Interviewer: How does the starting antibody Fv sit on its target, a type II toxin-antitoxin system HicA family toxin?

Target: MSKLPIISGQECVRALQRLGYTISRQKGSHIRMRHESRPPVTVPDHNELDRGTLRAIIRQAKLSVDEFVDML

Starting design: VH: QVQLVQSGAEVKKPGASVKVSCKASGYTSTYALVHWVRQAPGQGLEWMGRINPNGGYTKYAPRLQDRVTMTRDTSTSTVYMELSSLRSEDTAVYYCARYDFPSIFTDPDELYWGQGTTVTVSS VL: DVVMTQSPLSLPVTLGQPASISCKSSQSRRASLLRRLLNWFQQRPGQSPRRLIYKASNRDSGVPDRFSGSGSGTDFTLKISRVEAEDVGVYYCMQDLHFPPTFGQGTRLEIK

The predicted pose of the binder on its target:
């Protein structure tokens, strides 16, 4: 089982941008992101993302953990 | 206005280690990344790694990952870069550079550089 | 590592004339995204580097409008419409799409 690093919402957003996601809007502490061919995701704008939340975002984006970590 | 002040010049012998500090002063954001970039005399820029000073997550250039460690002290707004097992080819000016992210909907609109720290490795 | 190849490496220019610097990436994988993570830096003599351009074409704060960036895929260009004495220095492109981030070799701009 792959371990996820402890990262911020901004680091998560940056990794998703390297995969072709773009920010579409922010609602409160949540950043909505879209992609031309992948499902949209929402990233909490937190200094430290809960690992369960990060894993759910990666899953929603249809990514493996390794694919995501490579973009950090 | 944010300023990055680096520690002073160092002269080291091969095999030693060096630890360079980079202190942020003025306004600072909670959403920032600090990069380290070096430049050997007469040469171009080489990215060494980065650290998120809020969470401590680091990522290092593969060529340096066995010798570089980046740390932070959040109480003093300071990050550190330590390079071990120094060689003559590590002689360079070492820069820290800080990205502040004041807006989620724009790319970073502020990038600050330290003044550089000269490290000379000679026998 | 991705190699960013700049040309020319040395660029003597007459004051008031245009200058153009090419930057090409060795990696075509996901190249349609490269312009989102392609930066240009200036380093004046004796100074720290300064970002000029981000996302291939966006000028950073305080950068004169005589600087412009363009390009797509793997090929990018920095242009200075009218070179001034203060433009002397070394210019670097940098990609942040493929880990690790890498700089071009640099282009030294001089007034002749």
């Amino acid at each position: 089982m792959s371990k996820l690093p402890i990262i911020s919402g901004q680091e998560c957003v940056r990794a998703l941008q390297r995969l072709g996601y773009t920010i579409s809007r922010q609602k409160g502490s949540h950043i909505r992101m879209r992609h031309e061919s992948r499902p949209p995701v929402t990233v909490p704008d937190h200094n430290e993302l809960d690992r369960g939340t990060l894993r759910a975002i990666i899953r929603q984006a249809k990514l493996s953990v390794d694919e995501f970590v490579d973009m950090l | 206005q944010v300023q990055l002040v680096q520690s002073g010049a160092e002269v080291k012998k091969p095999g030693a280690s060096v630890k360079v500090s980079c202190k942020a002063s003025g306004y600072t954001s909670t959403y920032a990344l600090v990069h380290w970039v070096r430049q050997a005399p007469g040469q171009g820029l080489e990215w060494m790694g980065r650290i998120n000073p809020n969470g401590g997550y680091t990522k290092y250039a593969p060529r340096l990952q066995d010798r570089v460690t980046m740390t932070r002290d959040t109480s003093t707004s300071t990050v550190y870069m330590e390079l071990s097992s120094l060689r003559s080819e590590d002689t360079a000016v070492y820069y820290c550079a800080r990205y502040d992210f004041p807006s989620i909907f724009t790319d970073p609109d502020e990038l600050y550089w330290g003044q550089g720290t000269t490290v000379t490795v000679s026998s | 590592d991705v190699v960013m190849t700049q040309s020319p490496l040395s660029l003597p220019v007459t004051l008031g004339q245009p200058a153009s610097i090419s930057c090409k990436s060795s990696q075509s994988r996901r190249a349609s995204l490269l312009r989102r993570l392609l930066n240009w830096f200036q380093q004046r003599p004796g100074q720290s580097p300064r970002r000029l351009i981000y996302k291939a074409s966006n000028r950073d704060s305080g950068v004169p409008d005589r600087f412009s960036g363009s390009g797509s895929g793997t090929d990018f260009t920095l242009k200075i419409s009218r070179v001034e004495a203060e433009d002397v220095g070394v210019y670097y492109c940098m990609q942040d799409l493929h880990f690790p981030p890498t700089f071009g070799q640099g282009t030294r701009l001089e007034i002749k």

Designer: Every structure and outcome here comes from prediction, not measurement. Numbering is sequential along each chain; antibody residues carry VH or VL, and unprefixed residues are the target's.

On the target's first helix, VH Y31 rests against Q10, VH N52 hydrogen-bonds to E11 and nearby S8, and VL D96 forms a salt bridge with R18. VH Y57 covers P5, I7 and the terminal L72, while VH I104 and VH F105 in CDR-H3 reach I23 on a strand.

Interviewer: What happens with VH Y31S, VL L33F and VL L37V?

Designer: The variant is predicted to weaken binding. Originally, the tyrosine meets Q10 and the D45 backbone, and the CDR-L1 leucines cover R18, L19 and G20. Shortening two of these side chains may cost packing, but there is no reliable pose to check.

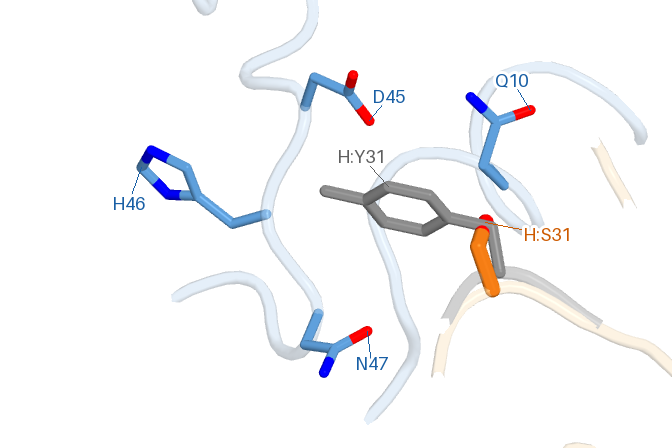
VH Y31S is overlaid on the earlier pose near Q10 and D45, with the old side chain gray, the new one orange and target residues blue. Each close-up shows one of several predicted models, with close polar atoms joined by dashes; the text goes by what most predictions agree on, which may be fewer bonds.

Interviewer: And VH F105Y with VL D96T?

Designer: Predicted binding weakens. The phenylalanine lies along I23, R25 and Q26, and the CDR-L3 aspartate pairs with R18. Threonine cannot supply that charge, a plausible cause, though the new contacts are uncertain.

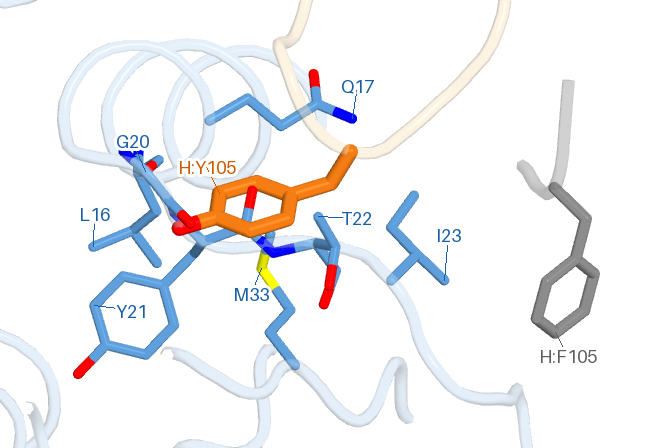
VH F105Y is overlaid near target Q17, Y21 and I23.

Interviewer: What about VH N52D with VL R30K?

Designer: This too is expected to weaken binding, so the start remains the current lead. Aspartate would put a negative charge beside E11, where asparagine makes a hydrogen bond, and lysine might fit M71 differently from arginine. Without a dependable pose, both ideas are inference.

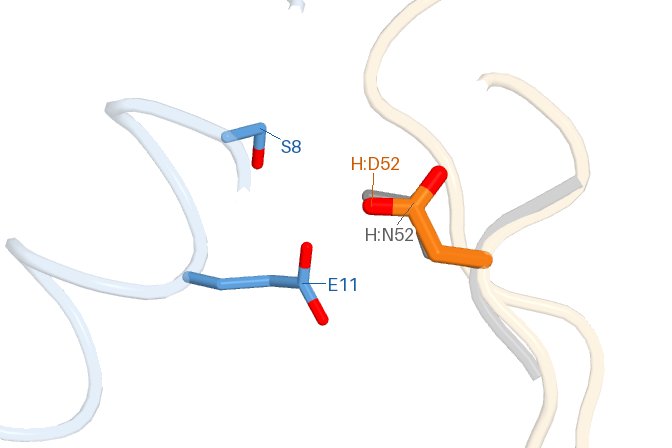
VH N52D is overlaid beside target S8 and E11.

Interviewer: What does VL F99V do alone?

Designer: It is predicted to strengthen binding and gives us a new lead. The CDR-L3 phenylalanine only grazes D70 and L72, whereas valine settles against R18. VH R50 loses its bond to the L72 backbone, but escapes the like charge of R18 and pairs with E11. The smaller side chain may allow that better arrangement of charges.

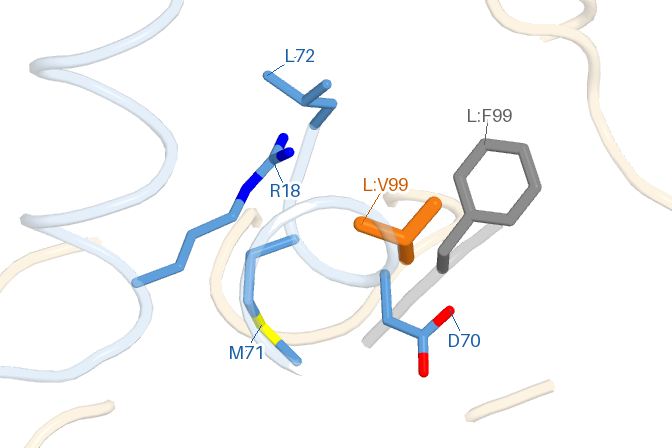
VL F99V appears among target R18, D70, M71 and L72.

Interviewer: From there, how do VH Y31F, VH F101Y and VL L37P fare?

Designer: They weaken predicted binding sharply, leaving no trustworthy pose. Both original VH rings touch Q10, and the tyrosine also bonds to the D45 backbone. Losing its hydroxyl could matter, as could proline distorting CDR-L1 where leucine meets R18.

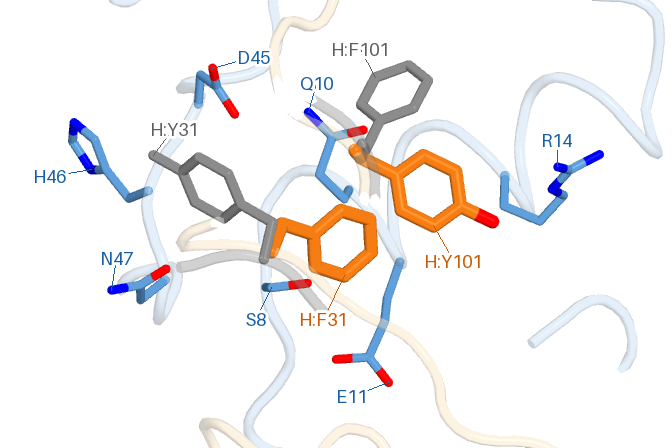
VH Y31F and VH F101Y are overlaid near target Q10, R14 and D45.

Interviewer: And VH F101W with VL V99F?

Designer: Binding is predicted to be much weaker. This enlarges the CDR-H3 ring beside Q10 and removes the valine against R18. Undoing the earlier helpful substitution probably contributes, although the variant cannot be placed with confidence.

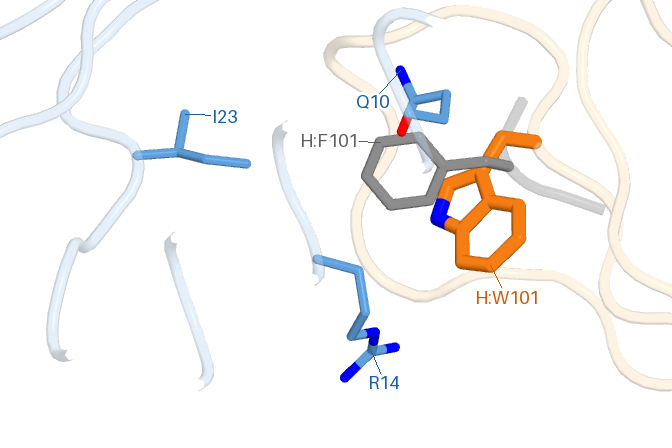
VH F101W is overlaid near target Q10, R14 and I23.

Interviewer: Suppose VH F101W comes with VH N52H instead?

Designer: That pair is predicted to strengthen binding, and both join the current lead. The pose shifts: histidine leans on L72 where asparagine bonded to E11, and tryptophan lies against R14 where phenylalanine met Q10. VH R50 gains backbone bonds to D70 and L72, while VH Y31 lets go of D45. A broad aromatic face suits arginine, but neither substitution can take sole credit.

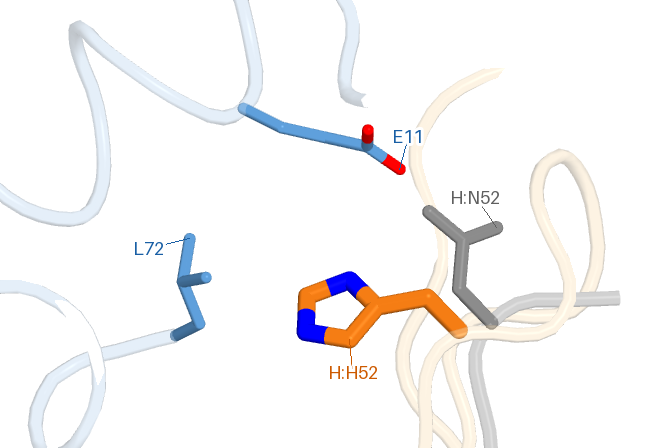
VH N52H is shown with target E11 and L72, the old binder overlaid on the new pose.

Interviewer: What about VH H52R?

Designer: It is predicted to weaken binding. Arginine keeps the L72 contact and adds a salt bridge to E11, yet VH R50 stops packing against L72. Two neighboring arginines may crowd or repel each other, offsetting the new charge pair.

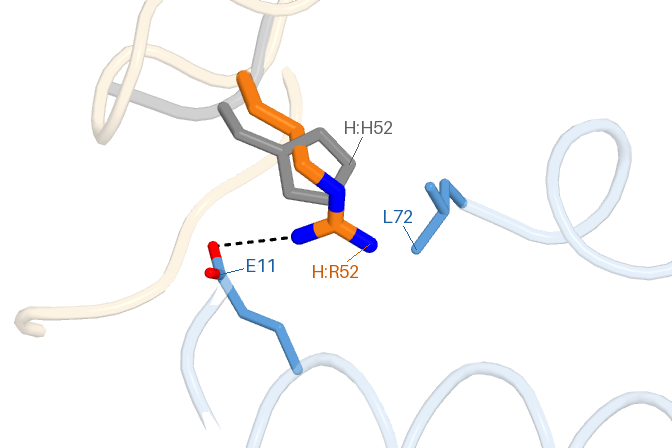
VH H52R appears beside target E11 and L72.

Interviewer: How about VH H52N, VH F105Y and VH D107E?

Designer: Modelled binding weakens. In a shifted pose, asparagine returns to E11, the ring at VH 105 leaves I23 for D45, and the glutamate, like the aspartate, finds no lasting partner. Both VH 52 and VH R50 lose hold of L72, which may outweigh the new hydrogen bonds.

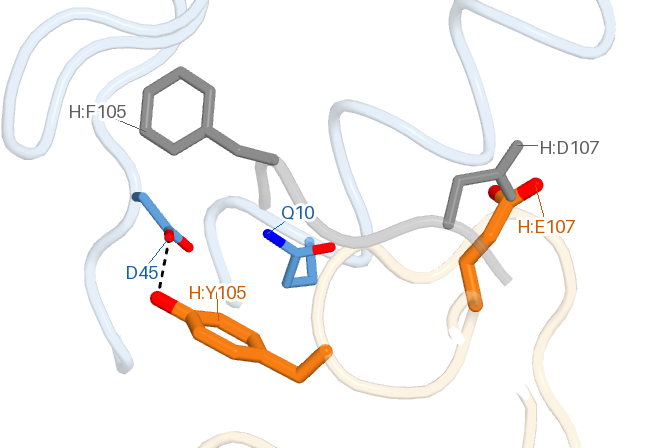
VH F105Y and VH D107E are shown in the new pose with target Q10 and D45.

Interviewer: And just VH H52N with VH D107E?

Designer: That also weakens predicted binding, so the decline does not need the tyrosine. Again the pose shifts, VH 52 trades L72 for E11, and VH R50 loses its D70 bond and L72 packing. With VH 107 off the target, losing histidine is the likelier cause.

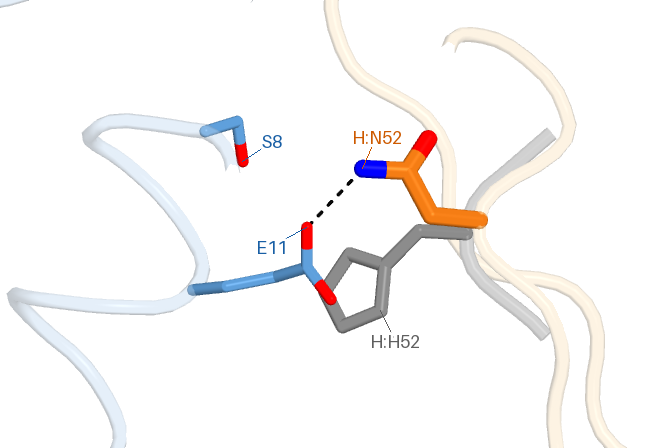
VH H52N is shown in the new pose with target S8 and E11.

Interviewer: What comes of VH Y31L, VH S103L and VL L33D?

Designer: Predicted binding is essentially unchanged, and the current lead stays. VH 31 loses Q10, VL 33 loses L19, and VH 103 has no stable contact either way. VH W101 and VH F105 pick up Q10, perhaps compensating.

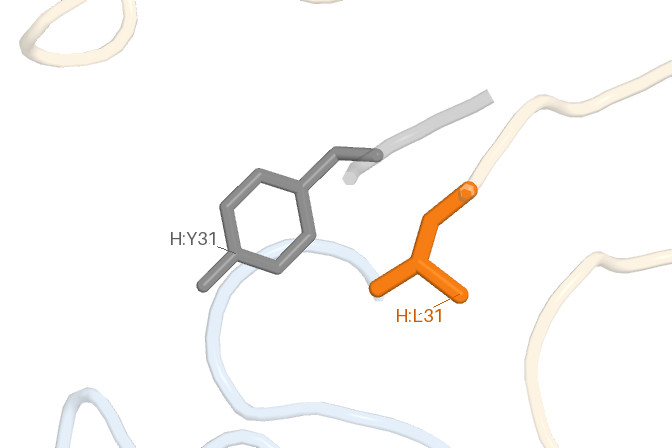
VH Y31L is shown in the new pose, with no target residue close enough to draw.

Interviewer: What if VH S29F, VH Y31F and VL L37F go in together?

Designer: They are expected to weaken binding. VL F37 extends beyond R18 to R14 and Q17, but neither CDR-H1 phenylalanine engages the target, whereas the tyrosine touched Q10. The pose shifts and loosens VH R50 from D70 and L72, so a local gain may carry a cost elsewhere.

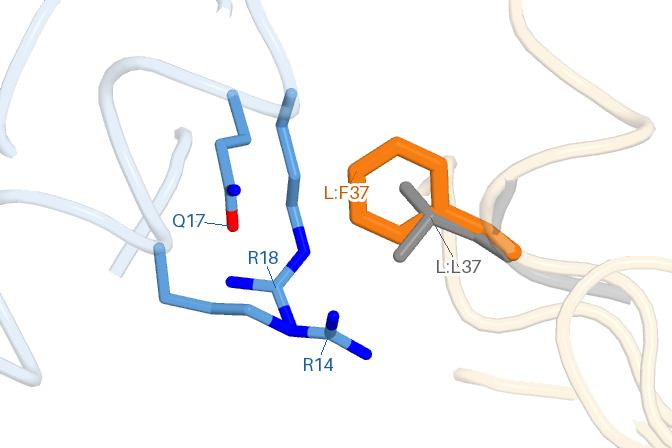
VL L37F is shown in the new pose with target R14, Q17 and R18.

Interviewer: And VH N54D, VH Y57W and VL L37F?

Designer: Predicted binding drops steeply, with no credible pose. The asparagine sits just within reach of E11, which could repel aspartate. Larger side chains may also fit poorly where tyrosine meets P5, V69 and L72, or where leucine meets R18.

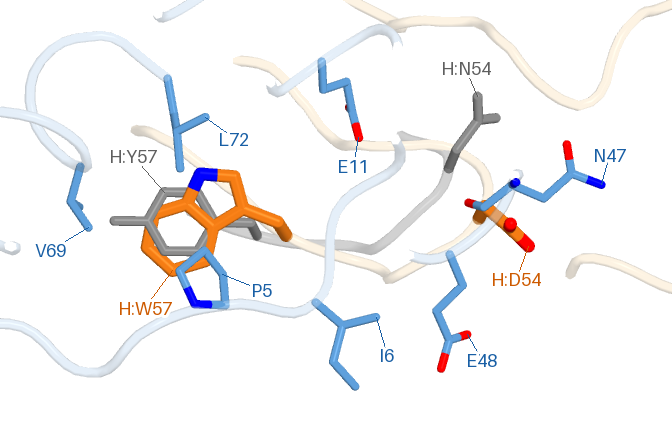
VH Y57W and VH N54D appear with target P5, E11, V69 and L72.

Interviewer: How do VH Y31G, VL R30Q and VL R36Q compare?

Designer: They are predicted to weaken binding greatly. In the current lead, VL R30 pairs with E67, VL R36 bonds to the Q17 backbone and touches G20, and VH Y31 meets Q10. Removing both charges and the ring could undo these contacts, though the resulting arrangement is unclear.

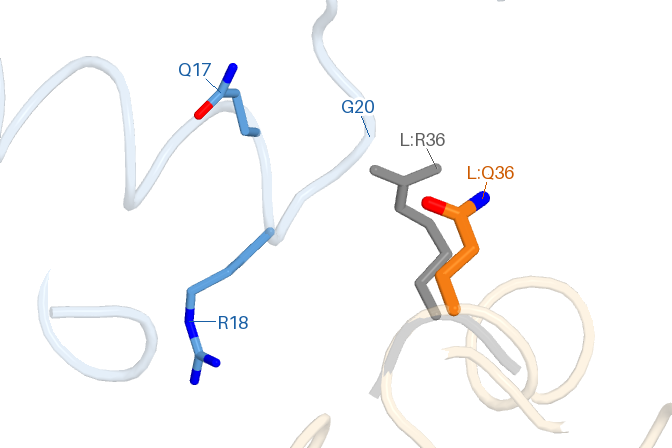
VL R36Q is overlaid near target Q17, R18 and G20.

Interviewer: What about VH Y57T, VH F105N and VL L33I?

Designer: The prediction is weaker binding. Threonine keeps P5 but no longer reaches V69 or L72, and the packing against I23 and L19 dwindles to a light touch from asparagine and isoleucine. Less buried hydrophobic surface is a reasonable explanation.

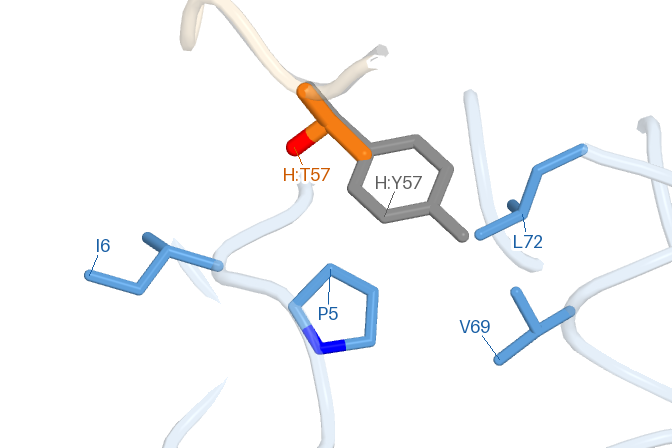
VH Y57T appears with target P5, V69 and L72.

Interviewer: And VH Y31L with VL L33W?

Designer: This variant is predicted to weaken binding. Leucine retains Q10, and tryptophan retains L19 while adding R38, so the direct contacts don't explain it. The cost may lie elsewhere, as VH I104 loses I31 and VL R36 loses its Q17 backbone bond.

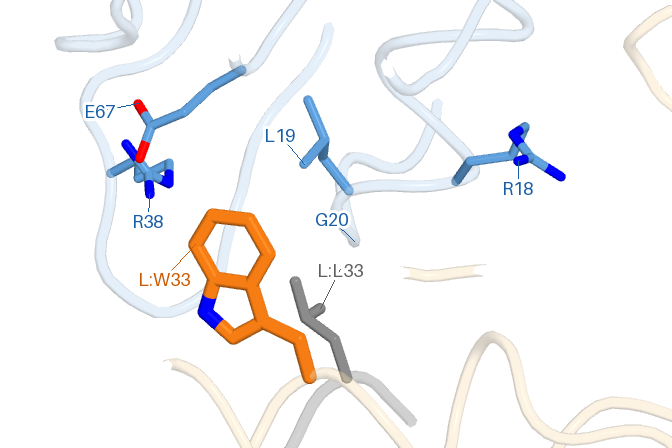
VL L33W appears near target L19 and R38.

Interviewer: What do VH F105Y, VH D107E and VH P108I do?

Designer: Together they strengthen predicted binding, and all enter the current lead. Tyrosine keeps the ring on I23 and adds a hydrogen bond to Q26, while the longer glutamate reaches Q17. VH 108 stays off the target, but replacing proline may let CDR-H3 adjust. The first two substitutions also occur in less favored variants, so their value seems to depend on context.

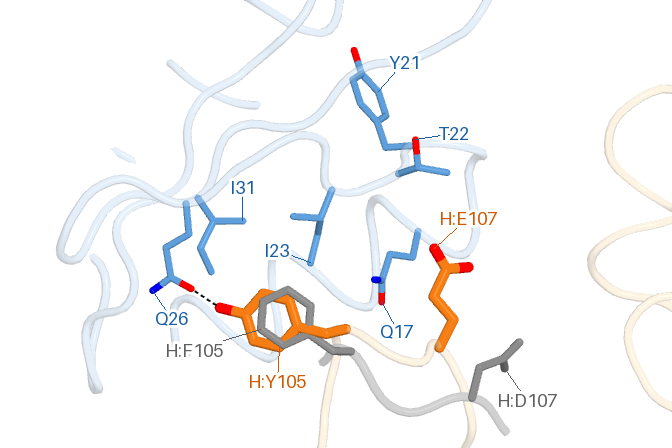
VH F105Y and VH D107E appear with target Q17, I23 and Q26.

Interviewer: How about VH L33T with VH G55N?

Designer: The pair is predicted to strengthen binding and is carried forward. Threonine only brushes R14, much as leucine brushed R14 and L72. Asparagine hydrogen-bonds to E11 where glycine had no contact; VH N54 now bonds to E11 too, and VH Y31 to S8. Neutral donors suit that carboxylate, though the smaller residue at VH 33 may also help.

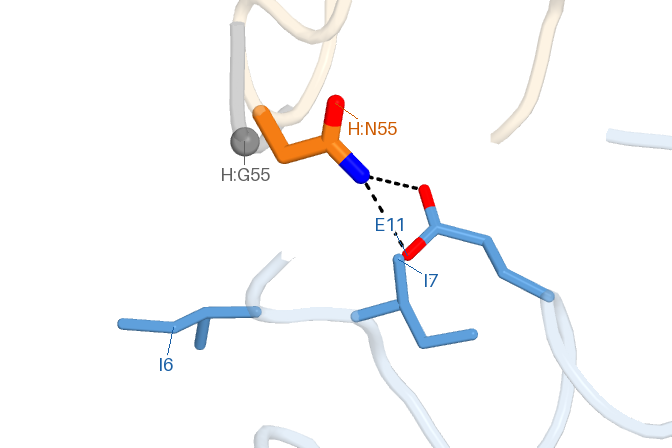
VH G55N appears with target I6, I7 and E11.

Interviewer: Which design ranks highest overall?

Designer: This last one, with far stronger predicted binding than the start. It carries VL F99V and the VH substitutions L33T, N52H, G55N, F101W, F105Y, D107E and P108I.

Final design: VH: QVQLVQSGAEVKKPGASVKVSCKASGYTSTYATVHWVRQAPGQGLEWMGRIHPNNGYTKYAPRLQDRVTMTRDTSTSTVYMELSSLRSEDTAVYYCARYDWPSIYTEIDELYWGQGTTVTVSS VL: DVVMTQSPLSLPVTLGQPASISCKSSQSRRASLLRRLLNWFQQRPGQSPRRLIYKASNRDSGVPDRFSGSGSGTDFTLKISRVEAEDVGVYYCMQDLHVPPTFGQGTRLEIK

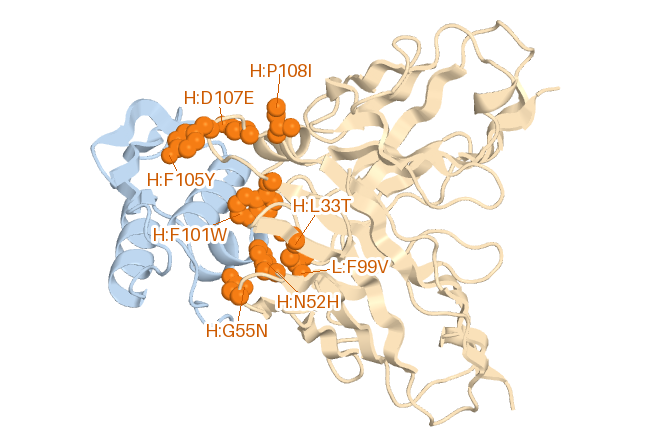
The whole final complex shows the target in pale blue, the binder in pale orange and side chains that differ from the start as orange spheres.

Interviewer: So what does this target want from a binder?

Designer: The predictions favor matching the charged face of its first helix: neutral donors at VH 54 and VH 55 for E11, VH W101 and VH D109 for R14, and VL D96 with VL L37 for R18. On the strands, they favor hydrophobic VH I104 against I23, with VH Y105 also bonding to Q26.

Near the target's C-terminus, they favor VH H52 and VH Y57 against L72, VH R50 bonding to the backbone, positive VH K59 and VL R30 facing D70 and E67, and a compact valine at VL 99.

The clearest things to avoid are phenylalanine at VL 99 and arginine at VH 52, each compared alone. Grouped substitutions also argue, less firmly, against acids near E11, removing the CDR-L1 arginines and replacing VL L37. An added contact is best judged by what the rest of the modelled interface gives up for it.